Designing a minibinder against an SRPBCC family protein

This site on an SRPBCC family protein from Propionibacteriaceae posed a mixed chemical problem: an exposed strand edge offered backbone hydrogen bonds, while the neighboring helix and loop set nonpolar side chains among charged ones. All structures and binding effects described here were calculated, and none was measured at the bench.

Target sequence: MQIYEHTTEIAIEPERLFARLNDVDALTAYMPRHAALAESVSDAWLRVEEPDCTLSWGSDQHYPGSLDVLPTGTGHSQLVVRVSADSDVTAQLLVAVEALRTRAEESQAA

Starting binder, 70 residues: SIREYKNSFSIEAEEDEEEGTVTFRYRLRINGRVFVEVVRVPAEDAPEYLSDETQDEMFKLLLRRALRAQ

Modelled complex:
Amino acid sequence: MQIYEHTTEIAIEPERLFARLNDVDALTAYMPRHAALAESVSDAWLRVEEPDCTLSWGSDQHYPGSLDVLPTGTGHSQLVVRVSADSDVTAQLLVAVEALRTRAEESQAA
Amino acid sequence: SIREYKNSFSIEAEEDEEEGTVTFRYRLRINGRVFVEVVRVPAEDAPEYLSDETQDEMFKLLLRRALRAQ
């Protein structure tokens, strides 16, 4: 198991960016689904730390991940996304981060 | 603020041979609260309701309800 990380800069203020990445529809994309035909005894989890602009998620059977929004200058943020995986997920991580950027930027344009 | 959500998601299927239907109960338990969606469908359509796509739809539906209820 290795940790994969991708960082990108987004021209959105940190608190505003985190709010867009922390709305109900966005949170449903992060929270792992642990489903079975019978009720599972394992739980999935999601933690939102608004003061630090941090999201984290995982389960006892799935790879944990995290998202941090860091200030990087007036009107800009660094978005850092980390995931743990047993295989090379670099490409999937890039796609996922680009989707998050698009989601955040679409909310701003609207 | 700091918020934490722990959840489990399950599906129960109950057949009614006399009516020729299957009732699915999709259940999300999150932070001690339970949210349920129930659908009854013809038995011939039942496999669709166990697909990964339908499970994702029901999970997201229930999760939105739970997060909005806070």

The binder's first strand paired with target A44, L46 and V48, and its second helix lay across the target from V24 to R33. Each step mutated the incumbent, the best design so far, and was judged against it. Residues belong to the binder unless marked as the target's.

Step 1. N7->F and R68->Y were introduced together. N7 had rested on target M31 and made a backbone hydrogen bond with target A44; R68 had grazed target V24 and D25. Predicted affinity rose, and both mutations were kept. F7 retained those contacts and added packing against target A44 and W45, while Y68 only brushed target V24. A ring probably suited that nonpolar patch better than an amide, though neither mutation was tested alone.

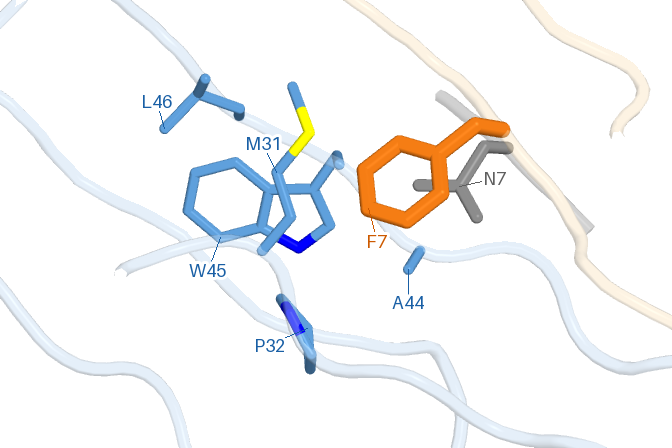
N7->F beside target M31, P32, A44 and W45, with the old side chain gray, the new one orange and target residues blue. Each close-up shows one of several predicted models, with close polar atoms joined by dashes; the text goes by what most predictions agree on, which may be fewer bonds.

Step 2. Y5->I replaced a ring that lay against target L46, its backbone partner, and S8->I replaced a serine that skimmed target V41, S42 and D43. Computed binding went down, and the pair was dropped. The complex could not be modelled reliably, leaving the cause uncertain.

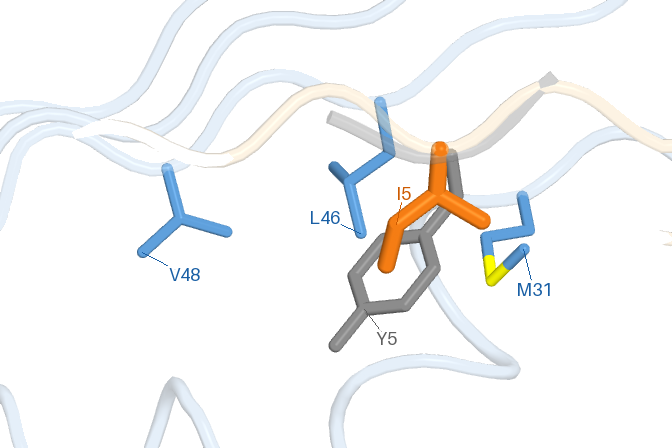
Y5->I near target M31, L46 and V48.

Step 3. Y5->H changed only that same neighbor of target L46. It was predicted to be deleterious and was discarded. Again no trustworthy pose emerged. Together with the previous step, this suggested a need for a large, mostly nonpolar ring here.

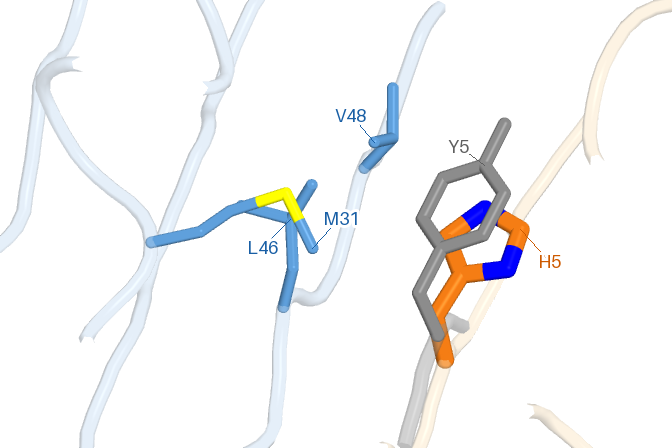
Y5->H with target M31, L46 and V48.

Step 4. F59->V and K60->V altered the helix, where F59 had leaned on target M31 and R33, and K60 on target T28. Predicted affinity hardly moved, so the incumbent stayed. V59 met target T28 and M31 but no longer R33, and V60 made only glancing contacts. Either both mutations mattered little or their effects cancelled.

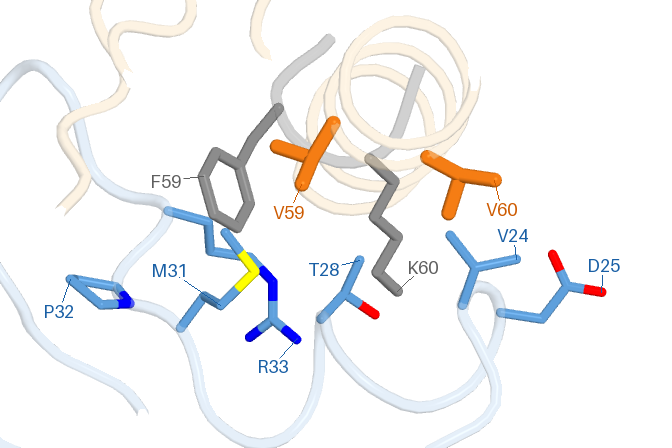
F59->V and K60->V facing target V24, T28, M31 and R33.

Step 5. S10->N was paired with Q55->L. S10 had lightly touched target A36 and V41, and Q55 had hydrogen-bonded to and lain against target R33. The pair was predicted to be neutral and was not kept. N10 settled against target V41 and L55 against target A35, perhaps offsetting the lost hydrogen bond.

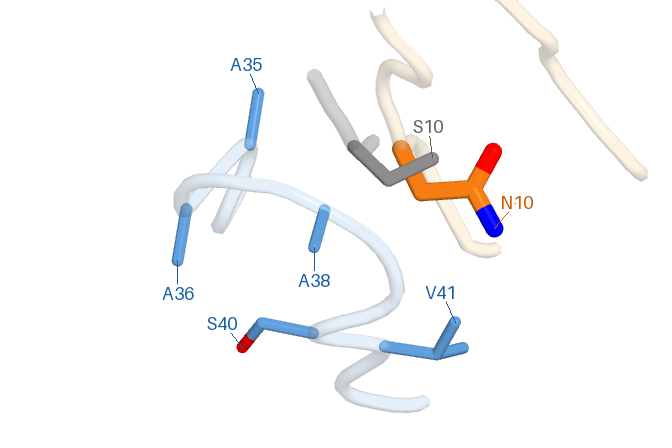
S10->N near target A35, A36 and V41.

Step 6. D56->E lengthened an acid that had formed a salt bridge with target R33. Computed binding stayed about level, and D56 was retained. E56 lost the bridge and only grazed target T28, so this ion pair seemed to contribute little on balance.

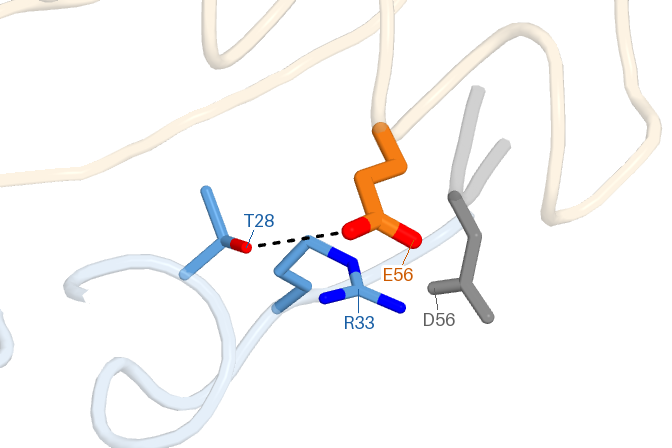
D56->E with target T28 and R33.

Step 7. I11->V shortened a side chain nestled against target A35 and L37, while Q55->E charged a hydrogen-bond partner of target R33. By the score the variant roughly tied, leaving the incumbent in place. E55 formed a salt bridge with target R33, but V11 scarcely reached target L37; gain and loss may have balanced.

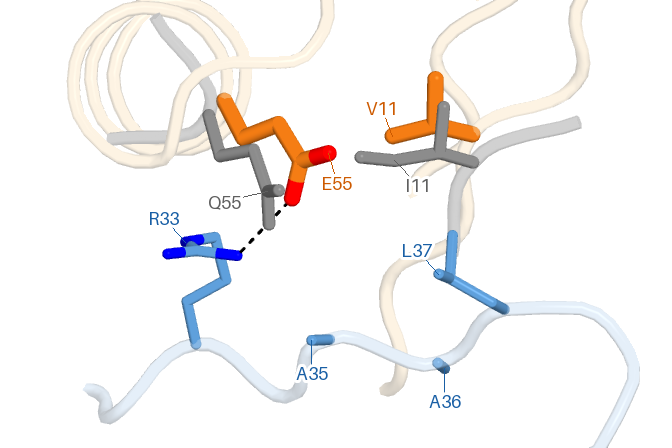
Q55->E and I11->V alongside target R33, A35 and L37.

Step 8. Q55->E, at the same contact with target R33, was combined with A13->L, where alanine had just reached target L37. Predicted affinity was essentially unchanged, and neither mutation was adopted. L13 found no lasting partner, and E55 merely brushed target H34 and A35. Its earlier salt bridge therefore looked unreliable.

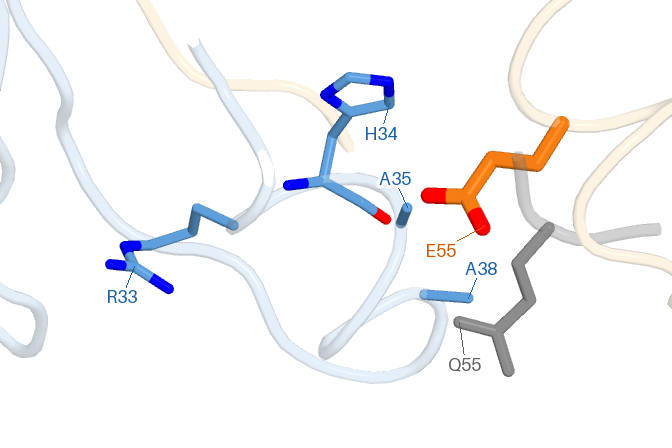
Q55->E near target R33, H34 and A35.

Step 9. K60->V was made alone, replacing the lysine that rested on target T28. Computed binding went up, and V60 joined the incumbent. Valine kept that contact, and Y5 gained one with target L27, although a few others were lost. A compact, uncharged side chain may have fitted better beside the threonine. In hindsight, F59->V had probably cancelled this gain in step 4.

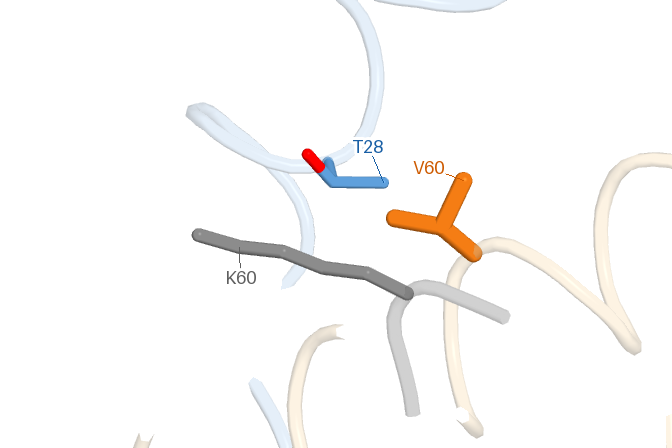
K60->V against target T28.

Step 10. E4->G, S10->D and E12->R all changed the first strand. E4 had formed a salt bridge with target R47, S10 had skimmed target S40, and E12 had lacked a regular partner. Predicted affinity fell sharply, and all three were rejected. No dependable pose was obtained. Glycine removed the bridging acid and tends to destabilize strands, but the blame could not be assigned to it alone.

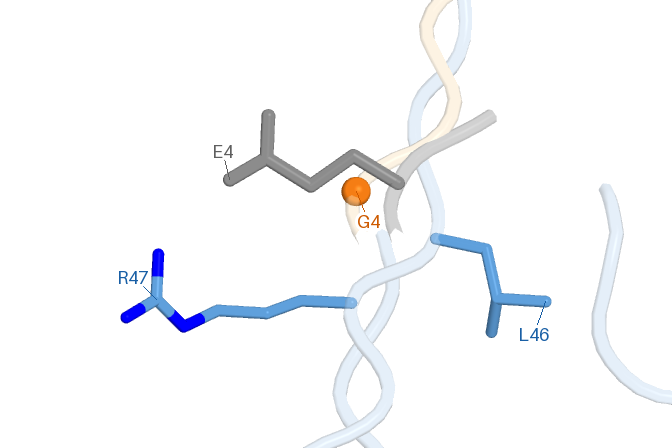
E4->G next to target L46 and R47.

Step 11. L63->A trimmed a helix residue in contact with target M31. The variant was superior by the score and became the incumbent. A63 still touched target M31, while Y5 lost target L27, and F59 and V60 lost target T28. The contacts did not explain the gain; leucine may simply have crowded the spot.

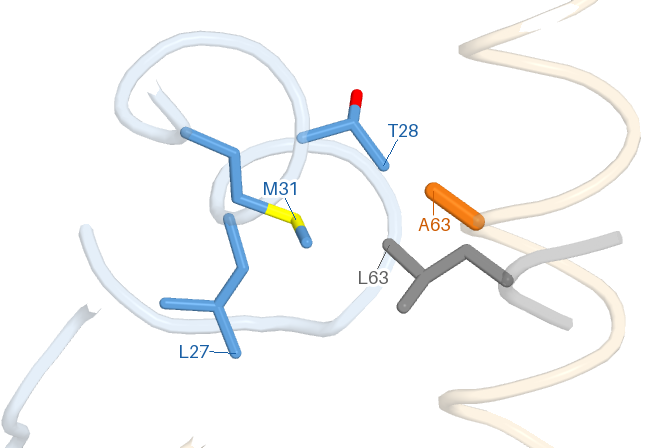
L63->A opposite target L27, T28 and M31.

Step 12. F59->P replaced the ring lying on target M31 and R33. Computed binding went down steeply, and F59 stayed. The binder could not be placed with confidence. Proline lacks the amide hydrogen that a helix needs, so it probably distorted the backbone as well as removing the ring.

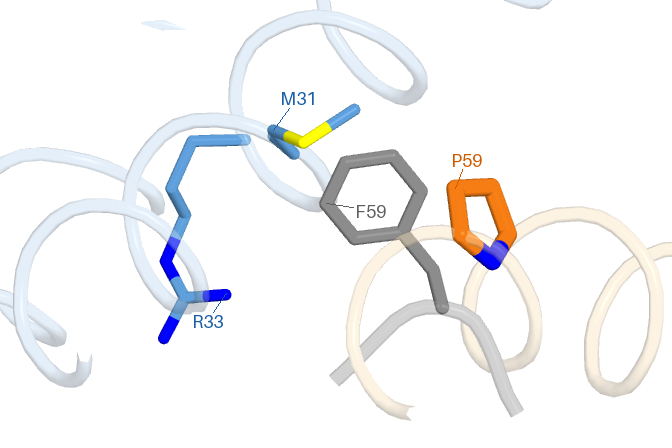
F59->P with target M31 and R33.

Step 13. I2->P, F7->Y and A63->G came together. I2 had touched target R47 and E49, F7 had sat among target M31, P32, A44 and W45, and A63 had met target M31. The set was predicted to be strongly deleterious and was dropped. Y7 kept its contacts and added a hydrogen bond to the backbone of target P32. However, P2 lost target E49, G63 lost target M31, and S1 lost its hydrogen bonds to target E50. Proline may have frayed the strand and glycine loosened the helix.

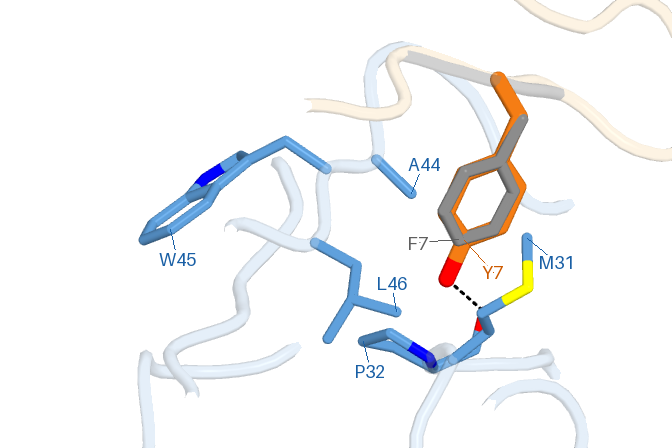
F7->Y among target M31, P32, A44 and W45.

Step 14. K6->R, D16->N and I30->L were applied at once. K6 had grazed target A44 and W45, D16 had made no persistent contact, and I30 had brushed target M31. Predicted affinity rose, and all three were carried forward. R6 lay against target W45, while N16 and L30 engaged no more than their predecessors. Y5 regained target L27, and Y68 hydrogen-bonded to target D25. Arginine stacks well on tryptophan, a plausible reason that no variant isolated.

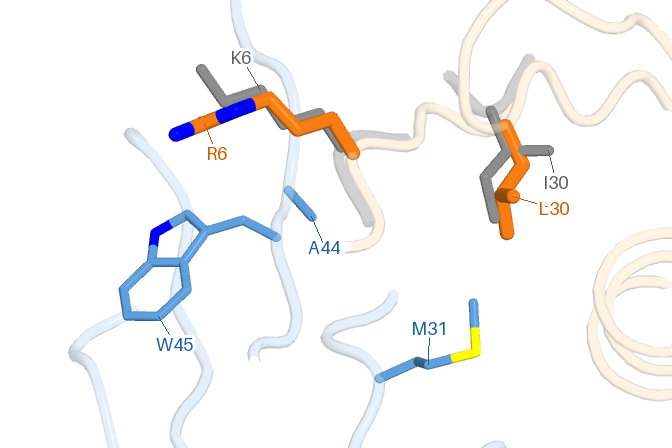
K6->R and I30->L near target M31, A44 and W45.

Step 15. F59->D put an acid where the ring had covered target M31 and R33. The variant was inferior by the score and was set aside. D59 touched target P32 and made both a salt bridge and a hydrogen bond to target R33, the latter to its backbone. It left target M31, however, and D56 lost its own bridge. The polar gains apparently did not repay the lost nonpolar packing.

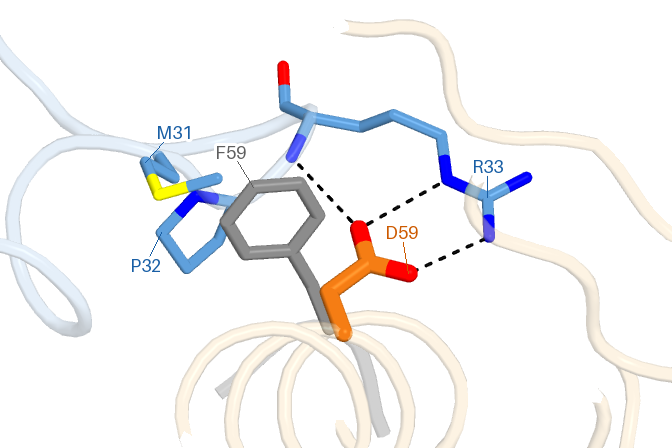
F59->D beside target M31, P32 and R33.

Step 16. Y5->R, F7->Y and D56->E were combined. Y5 had contacted target L27 and L46, F7 had occupied the patch between target M31 and W45, and D56 had bridged to target R33. Computed binding dropped heavily, and the incumbent stood. R5 kept its backbone hydrogen bond but lost both leucine contacts. Y7 again hydrogen-bonded to the backbone of target P32, and E56 kept the bridge. Losing the Y5 ring fitted steps 2 and 3, though Y7 may also have been costly.

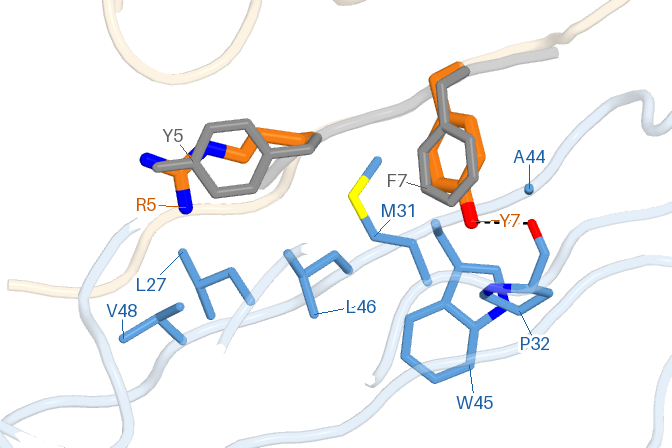
F7->Y and Y5->R among target L27, M31, P32, W45 and L46.

The best design came from step 14 and carried K6->R, N7->F, D16->N, I30->L, K60->V, L63->A and R68->Y. It was far superior to the start by the score, with a confidently predicted interface.

Final binder: SIREYRFSFSIEAEENEEEGTVTFRYRLRLNGRVFVEVVRVPAEDAPEYLSDETQDEMFVLLARRALYAQ

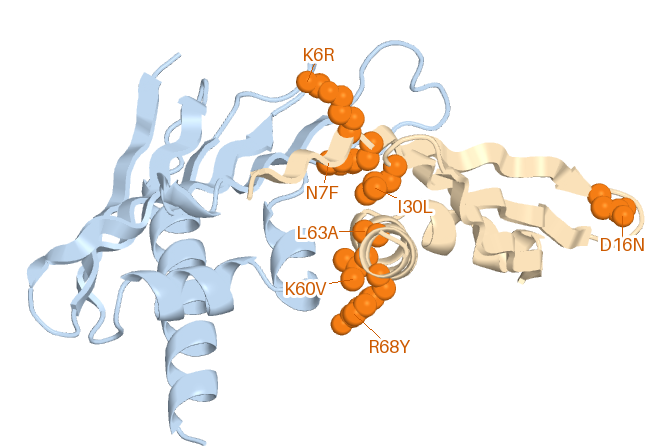
The final complex, with the target pale blue, the binder pale orange and side chains that differ from the start as orange spheres.

For this target, the predictions favored an intact strand pairing, with binder positions 1, 3, 5 and 7 hydrogen-bonded to the backbones of target E50, V48, L46 and A44. They favored aromatic rings at three positions: Y5 on target L27 and L46, F7 between target M31 and W45, and F59 on target M31 and R33. The helix did best with compact valine at 60 and alanine at 63. The best model also placed R6 on target W45, L67 and Y68 on target V24, and salt bridges from R3, E4 and R64 to target E50, R47 and D25, though their individual worth was untested.

Variants at 55 and 56, around target R33, brought no predicted gain. The predictions argued against replacing Y5, putting an acid at 59, or placing proline or glycine in the contacting strand or helix. Tyrosine at 7 remained suspect, having appeared only in combinations that scored far lower.